The surface that this antibody Fv covers on its target, a nonstructural protein, combines hydrophobic side chains from strands and helices with a loop rich in charged residues. All structures and effects described here are computational predictions, and none has been confirmed by experiment.

Target sequence: MSNQVLVSIFDHAVGVYTPAMCVPAESVAIRSFQSEIRRVDPDNLLHTNKEDFTLYRVGEFDLDTGSVITNDPRVLIHGRDVMHVVFPAPDKSGSYGGTTAD

Starting binder: VH: QVQLVQSGAEVKKPGASVKVSCKAFGYTFTDDLIHWVRQAPGQGLEWVGWINPEFGNTNYAQKFQGRVTMTRDTSISTAYMELSRLRSDDTAVYYCARGGIFQPSFDIWGQGTMVTVSS VL: DIQMTQSPSSVSASVGDRVTIACRASESVKYFFNWYQQRPGKAPQLLIYAATRLRSGVPSRFSGSGSGTDFTLTINSLQPEDFATYYCQQTGSTPPTFGGGTKLEIK

Predicted starting complex, target first:
């Protein structure tokens, strides 16, 4: 039997958790959180203020029984640790491309 | 540019069904929820439900449970709302709106679809 | 469901006036609260999100304040294009719910 994962985002600037969400797995929540942080929009607080947010696992929901199983909030990923936009860097595997003049 | 474009106006008889479409442009359709909101003539806004386009799961307002079905086709970035067993008090403009999963304001709205239910 | 009580239901004011619209939630929604503007014949447009944050492109004469249960939209120096109906909305609890609207008429 499969449990859904309950997740929430803590806003450190205001000291509150967002309404919890049920997702199929922790990895799904992490991917969605990273995707939203990367979405460039001046009205997207997760993008503009990513340092203020942390994604937590707060429990699970049993699809067979309807039971909610809570846990002390556990960090899945911090907003500050989501790679925002990576500028290209020289290829380190073969100096500057090994075969190309730098 | 981000936008939601809805299908055209519909005129239906009581007892029929209507299916309204909402096509997304300019963003990754599977990243956010699509909400449906209706507005009867001269009235306020009433939430109908949402669909998560990534998984296809839904949440409907209790008032519409059993009469509304929300679906999507991710290959064409389109959400659908079907309302069955129509009655005259279902006459309204039906809007789709984008709402963030983690940031739940409705920041992009479709232009609305007028559904008129009359005998 | 969280009830959103919006007041006044309508207001008539002159260009240049300061207008204040109130919205009360039946229980705390913290800052999960938005304001929308709806011009006649148009879809609603997001004006303010997270209770106090002005959406980019919205004129600075609009401001939002409050948290928890009591929220206020203020329009400083009312302009003719501000003729519209304004709706508050909470998103702190499912289902999201809207206020009844405030129709702003320009004298």
């Amino acid at each position: 039997m499969s449990n859904q994962v309950l997740v929430s985002i803590f806003d450190h600037a205001v000291g509150v958790y967002t309404p919890a969400m049920c997702v199929p797995a922790e990895s799904v929540a992490i991917r969605s959180f990273q995707s939203e942080i990367r979405r460039v929009d001046p009205d997207n607080l997760l993008h503009t203020n990513k340092e203020d947010f942390t994604l937590y696992r707060v429990g699970e929901f049993d699809l067979d029984t309807g039971s909610v199983i809570t846990n002390d909030p556990r960090v899945l990923i911090h907003g500050r640790d989501v790679m925002h936009v990576v500028f290209p860097a020289p290829d380190k595997s073969g100096s500057y491309g090994g075969t190309t003049a730098d | 540019q981000v936008q939601l474009v809805q299908s055209g106006a519909e005129v239906k008889k009581p007892g029929a069904s209507v299916k309204v479409s909402c096509k997304a442009f300019g963003y990754t359709f599977t990243d956010d929820l699509i909400h449906w909101v209706r507005q009867a003539p001269g009235q306020g806004l009433e939430w109908v439900g949402w669909i998560n386009p990534e998984f296809g799961n839904t949440n409907y307002a209790q008032k519409f449970q059993g009469r509304v079905t929300m679906t999507r086709d991710t290959s064409i970035s389109t959400a659908y709302m079907e309302l069955s067993r129509l009655r005259s008090d279902d006459t309204a403009v039906y809007y789709c709106a984008r709402g963030g999963i983690f940031q739940p304001s409705f920041d992009i709205w479709g232009q609305g679809t007028m559904v008129t239910v009359s005998s | 469901d969280i009830q959103m009580t919006q007041s006044p239901s309508s207001v008539s004011a002159s260009v240049g006036d300061r207008v204040t619209i109130a919205c009360r939630a039946s229980e705390s929604v913290k800052y999960f609260f938005n304001w929308y503007q709806q011009r006649p014949g148009k879809a609603p447009q997001l004006l303010i999100y997270a209770a106090t944050r002005l959406r980019s492109g919205v004129p600075s004469r609009f401001s939002g304040s409050g948290s928890g249960t009591d929220f206020t939209l203020t329009i400083n120096s009312l302009q003719p294009e501000d003729f519209a109906t304004y709706y508050c909305q909470q998103t702190g609890s499912t289902p999201p719910t809207f206020g009844g609207g405030t129709k702003l008429e320009i004298k």

Residues are numbered sequentially along each chain, not by an antibody convention. At the outset, the binder's CDR-H3 lies against target I9, M21, F33 and L46. CDR-L1 covers the stretch from target D11 to P19, while CDR-L2 and the adjoining framework meet target D43 and L45. The starting binder is the first running best.

## Design 1: heavy-chain E54D and F55L

In CDR-H2, heavy-chain E54 forms a salt bridge with target R31, and heavy-chain F55 rests on target P24 and V28. With E54D and F55L swapped in, predicted binding is weaker. The variant cannot be placed reliably. Shorter side chains may reach their partners less well, but the two effects cannot be separated.

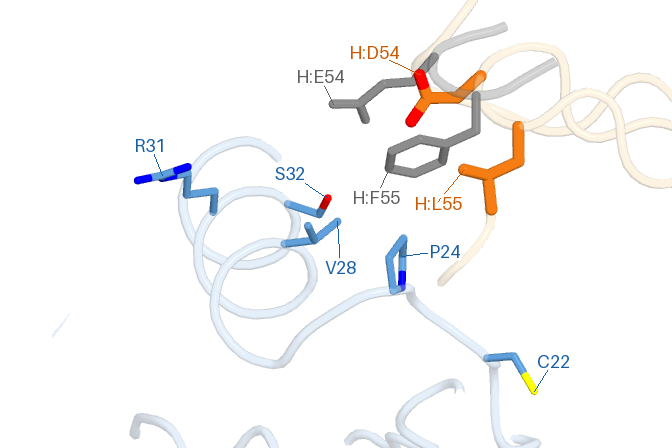
Heavy-chain E54D and F55L near target P24, V28 and R31, with old side chains gray, new ones orange and target residues blue. Throughout, dashed lines are the polar contacts of just the one model drawn; some don't hold up in repeat predictions, and the text doesn't count them.

## Design 2: heavy-chain R98K and light-chain R55T

Heavy-chain R98, in CDR-H3, sits near the similarly charged target R39, while light-chain R55, in CDR-L2, grazes target D43. When introduced together, R98K and R55T impair modelled binding. No dependable pose emerges to explain why, although lysine would presumably leave any repulsion in place.

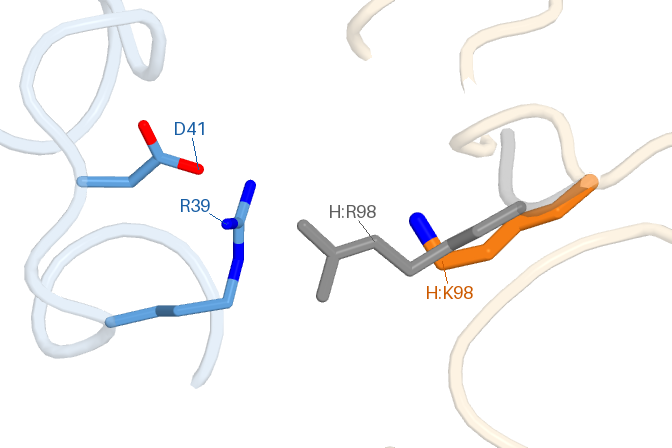
Heavy-chain R98K beside target R39 and D41.

## Design 3: light-chain Y49K

The light-chain framework residue Y49 hydrogen-bonds to target D43 and lies against both D43 and L45. Y49K amounts to a predicted setback. The new contacts are uncertain, but the result suggests that a positive charge near the aspartate cannot replace the tyrosine's ring and hydroxyl.

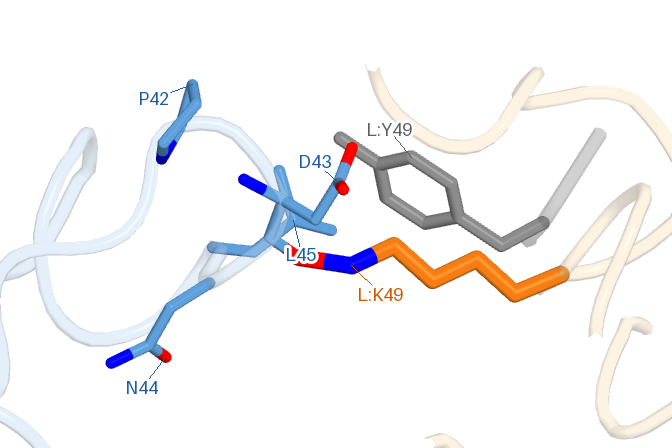
Light-chain Y49K with target P42, D43, N44 and L45.

## Design 4: light-chain R53F

Light-chain R53, in CDR-L2, leans on target L45. Within this binder, R53F decreases the computed affinity. Phenylalanine is ordinarily a reasonable neighbour for leucine, and without a trustworthy structure the loss remains unexplained.

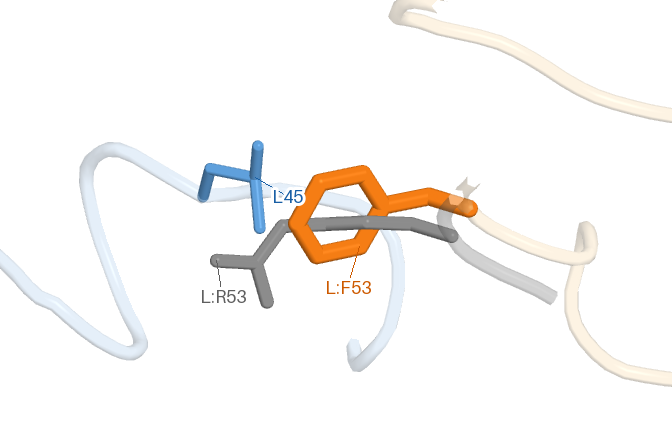
Light-chain R53F next to target L45.

## Design 5: heavy-chain F102M and light-chain R55K

Heavy-chain F102, in CDR-H3, nestles among target I9, S32, F33 and L46, whereas light-chain R55 only brushes target D43. The predicted affinity of the F102M and R55K variant falls. Its binding geometry is unresolved. Flexible methionine may fill this largely hydrophobic site less well than a ring, though the light-chain mutation could also contribute.

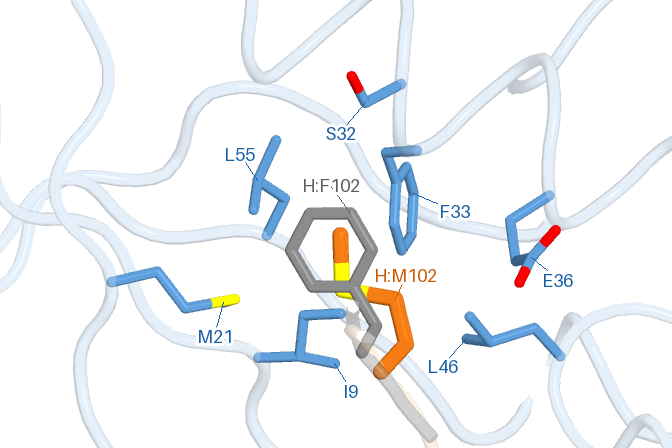
Heavy-chain F102M among target I9, S32, F33 and L46.

## Design 6: light-chain Y31R

In CDR-L1, light-chain Y31 hydrogen-bonds to target D11 and covers target V14 and V16. Swapping in Y31R gives a binder predicted to be weaker. Its placement is doubtful. Arginine could in principle pair with the aspartate, but probably suits the valines less well than an aromatic ring.

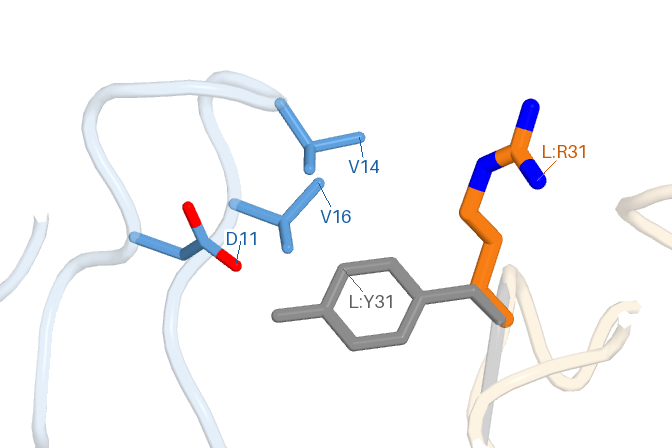
Light-chain Y31R, laid onto the earlier design's pose, with target D11, V14 and V16.

## Design 7: heavy-chain S105K

Heavy-chain S105, in CDR-H3, makes no consistent contact with the target. When introduced into the binder, S105K improves predicted binding, and this design becomes the running best. The lysine donates a hydrogen bond to the backbone of target D43. Its length probably spans a gap that serine cannot, and its charge may suit this acidic part of the loop.

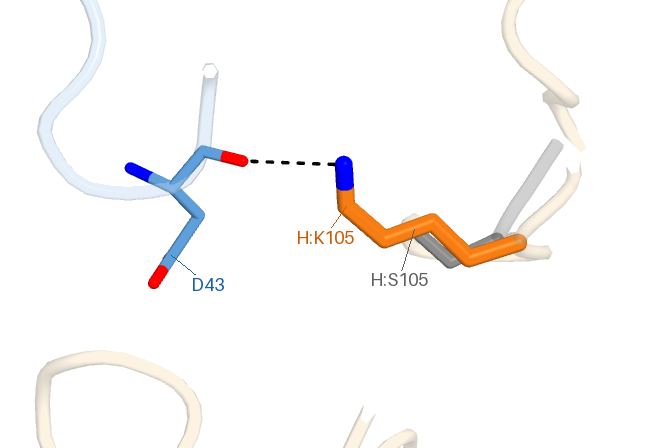
Heavy-chain S105K beside target D43.

## Design 8: light-chain Y49A

Light-chain Y49A removes the ring that contacts target D43 and L45, along with the hydrogen bond to D43. The predicted result is a large setback. No credible pose is obtained. Since lysine also fares poorly here, the tyrosine's combination of packing and hydrogen bonding is probably what matters.

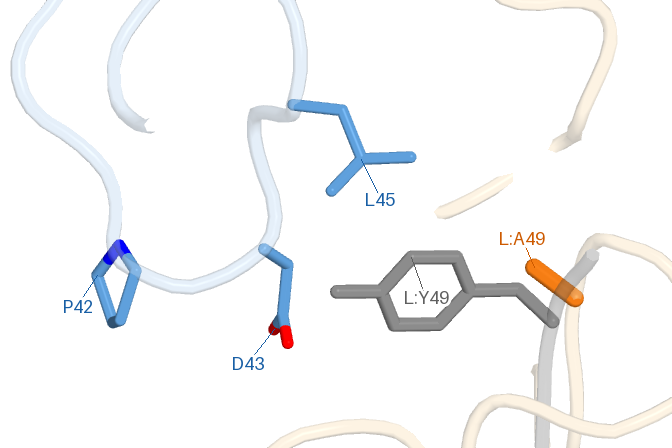
Light-chain Y49A with target P42, D43 and L45.

## Design 9: light-chain S56F

Light-chain S56, in CDR-L2, touches target P42 and hydrogen-bonds to target D43 through both backbone and side chain. S56F leaves the computed affinity about the same and is not carried forward. Phenylalanine keeps the backbone bond and the proline contact but loses the side-chain bond. The hydroxyl may be dispensable, or the ring may compensate for its loss.

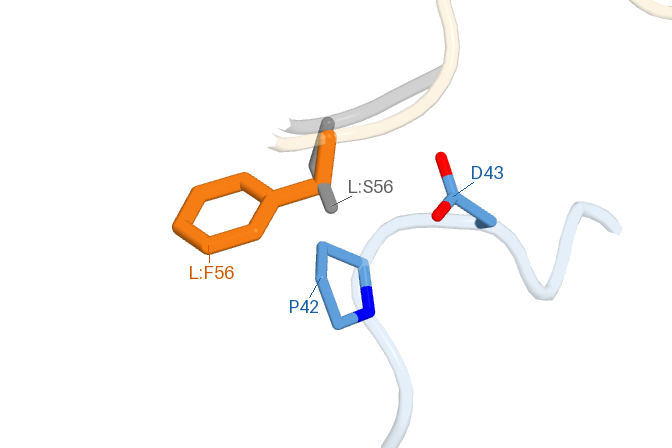
Light-chain S56F near target P42 and D43.

## Design 10: heavy-chain F55L and light-chain Y31L

Leucine replaces both heavy-chain F55, which contacts target P24 and V28, and light-chain Y31, which engages target D11, V14 and V16. The variant's modelled affinity decreases. Heavy-chain L55 has no stable partner, light-chain L31 retains only target V14, and the salt bridge from heavy-chain E54 to target R31 disappears. Reduced packing and the lost polar bonds are plausible causes, but neither mutation is isolated.

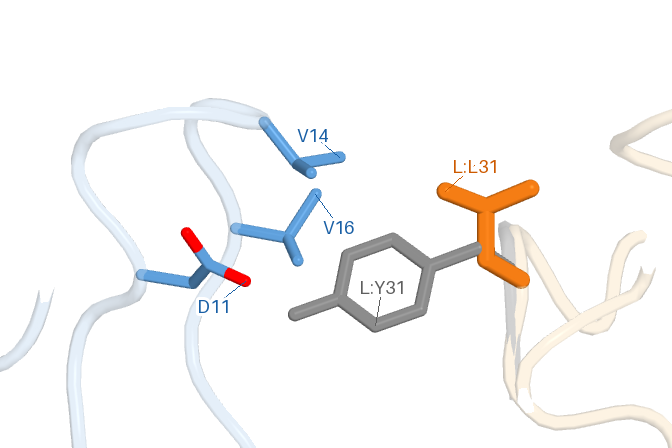
Light-chain Y31L with target D11, V14 and V16.

## Design 11: light-chain F32M and L54V

Light-chain F32, in CDR-L1, lies across target V16, T18 and P19, while light-chain L54, in CDR-L2, has marginal contact with target D43. With F32M and L54V in place, the binder is expected to bind more weakly. Methionine keeps target T18 and P19 but loses V16, and the new valine remains peripheral. The pose shifts, and light-chain Y31 loses its bond to target D11 and its contact with V16. The phenylalanine may therefore help seat its neighbour, although L54V could share responsibility.

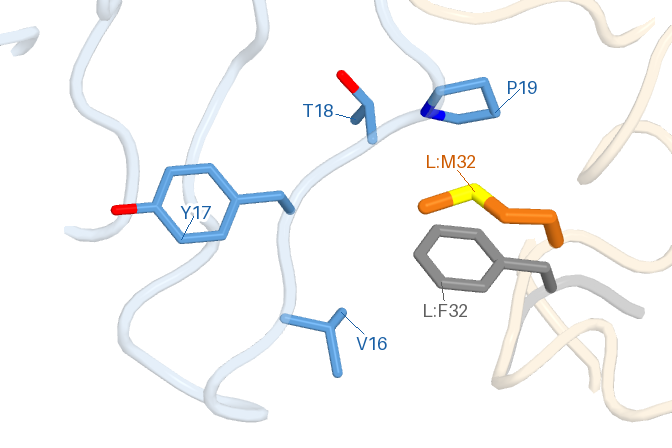
Light-chain F32M alongside target V16, Y17, T18 and P19.

## Design 12: heavy-chain D31Y

In the running best, heavy-chain D31 of CDR-H1 only skims target S35. D31Y is predicted to be roughly neutral and is not retained. The tyrosine settles against target S35, and heavy-chain F102 gains contact with target L55. These additions apparently contribute little net benefit.

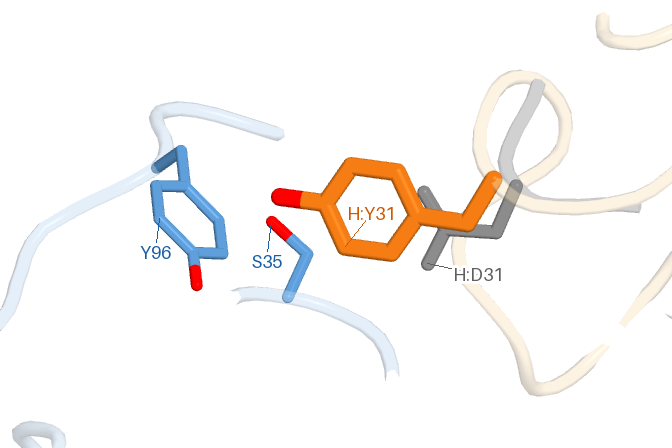
Heavy-chain D31Y with target S35 and Y96.

## Design 13: heavy-chain F55L and Q103D

Heavy-chain F55 rests on target P24 and V28. Heavy-chain Q103, in CDR-H3, hydrogen-bonds to target E36, N44 and the L45 backbone, and lies against target N44 and L46. Together, F55L and Q103D increase the predicted affinity, and both join S105K in the running best.

The leucine keeps only target P24, and the aspartate makes glancing contact with target R39, D43 and N44. Heavy-chain F102 exchanges target L46 for target L55. With hydrogen bonds lost, the contacts do not readily explain the gain. Attraction between the aspartate and target R39 is possible, but neither mutation is tested alone.

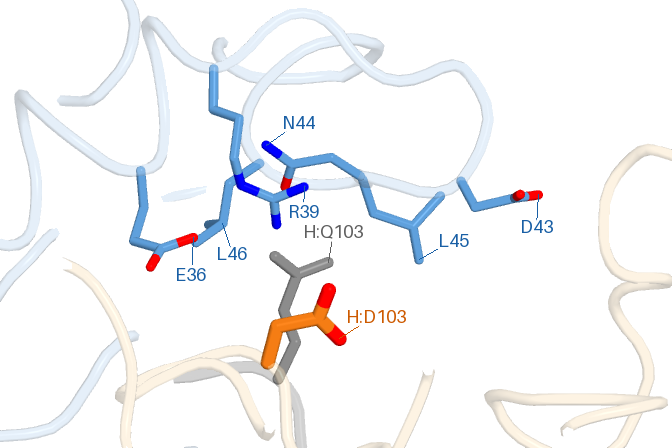
Heavy-chain Q103D among target E36, R39, D43, N44, L45 and L46.

## Design 14: light-chain Y31W and G92H

Light-chain Y31 bonds to target D11 and covers V14 and V16, while light-chain G92, in CDR-L3, just reaches target P19. The computed affinity of the Y31W and G92H variant drops sharply. The complex cannot be modelled with confidence. Both mutations add bulk and tryptophan lacks the hydroxyl, so crowding or a missing hydrogen bond could be responsible.

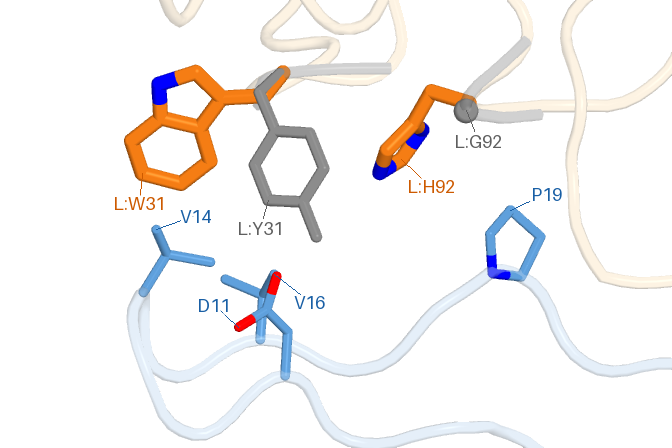
Light-chain Y31W and G92H with target D11, V14, V16 and P19.

## Design 15: light-chain K30S

Light-chain K30, in CDR-L1, lies against target V16. Swapping in K30S weakens predicted binding. Serine scarcely reaches the valine, suggesting that the lysine's long aliphatic segment provides useful packing. A salt bridge appears between heavy-chain R98 and target D41, but apparently does not offset the loss.

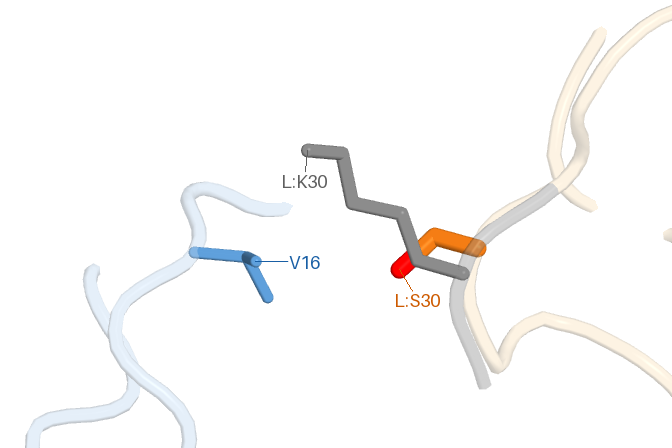
Light-chain K30S next to target V16.

## Design 16: heavy-chain K105S and light-chain V29I

Heavy-chain K105 contacts target D43 and bonds to its backbone, whereas light-chain V29, in CDR-L1, has no persistent target contact. When introduced together, K105S and V29I severely impair modelled binding. The resulting arrangement is uncertain. Loss of the lysine is the likely cause, given design 7, though V29I may add to it.

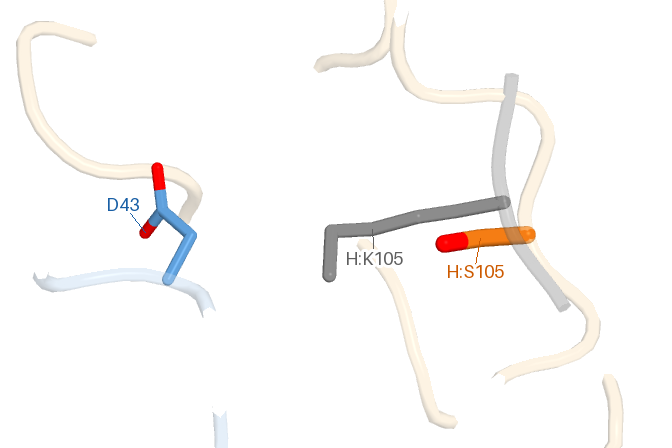
Heavy-chain K105S beside target D43.

## Design 17: heavy-chain D32F

Heavy-chain D32, in CDR-H1, holds a negative charge close to target E36. D32F is a predicted improvement and enters the running best. The phenylalanine rests against target R39. It probably both relieves repulsion from the glutamate and offers the arginine a flat surface.

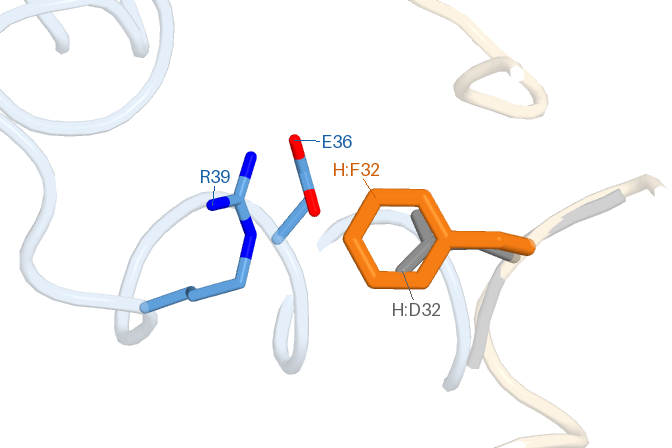
Heavy-chain D32F with target E36 and R39.

## What the predictions favor

The best design overall is design 17, which carries heavy-chain D32F, F55L, Q103D and S105K with an unchanged light chain. Its predicted binding is far better than that of the starting binder, and its interface is modelled with moderate confidence.

Final binder: VH: QVQLVQSGAEVKKPGASVKVSCKAFGYTFTDFLIHWVRQAPGQGLEWVGWINPELGNTNYAQKFQGRVTMTRDTSISTAYMELSRLRSDDTAVYYCARGGIFDPKFDIWGQGTMVTVSS VL: DIQMTQSPSSVSASVGDRVTIACRASESVKYFFNWYQQRPGKAPQLLIYAATRLRSGVPSRFSGSGSGTDFTLTINSLQPEDFATYYCQQTGSTPPTFGGGTKLEIK

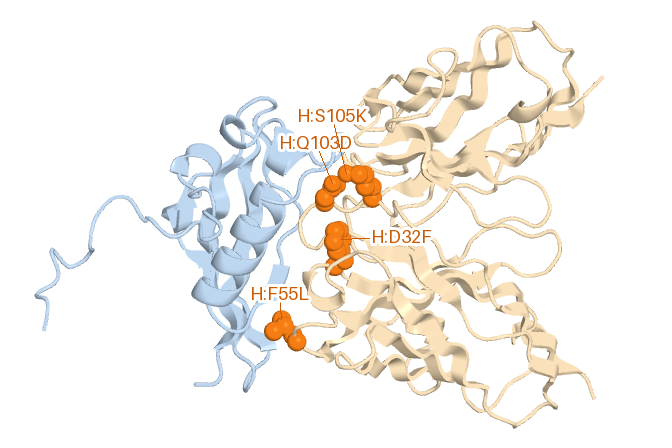
The whole final complex, with the target pale blue, the binder pale orange and side chains that differ from the start as orange spheres.

The predictions favor tyrosine where the target places an aspartate beside aliphatic residues: light-chain Y49 at target D43 and L45, and light-chain Y31 at target D11, V14 and V16. They also favor the long side chains of light-chain K30 and R53, against target V16 and L45 respectively. Heavy-chain F102, in the hydrophobic site around target I9 and F33, and light-chain F32, over target V16 to P19, appear worth keeping, although that evidence comes from paired mutations.

Around the target's charged residues, the preferred side chains are a lysine at heavy-chain 105, reaching the target D43 backbone, and a phenylalanine at heavy-chain 32, against target R39. Heavy-chain L55 and D103 are supported only as a pair, since F55L also occurs in two poorer designs. Heavy-chain 31 and light-chain 56 accept the aromatic residues tried without clear benefit.

The predictions argue against replacing the interface tyrosines with basic residues, shortening the contacting lysines, or keeping aspartate at heavy-chain 32. Charge alone is an incomplete guide, since heavy-chain R98, D103 and D107 all lie near like charges in the final model. This surface appears to favor side chains with the reach and shape to pack against it, ideally while supplying a hydrogen bond.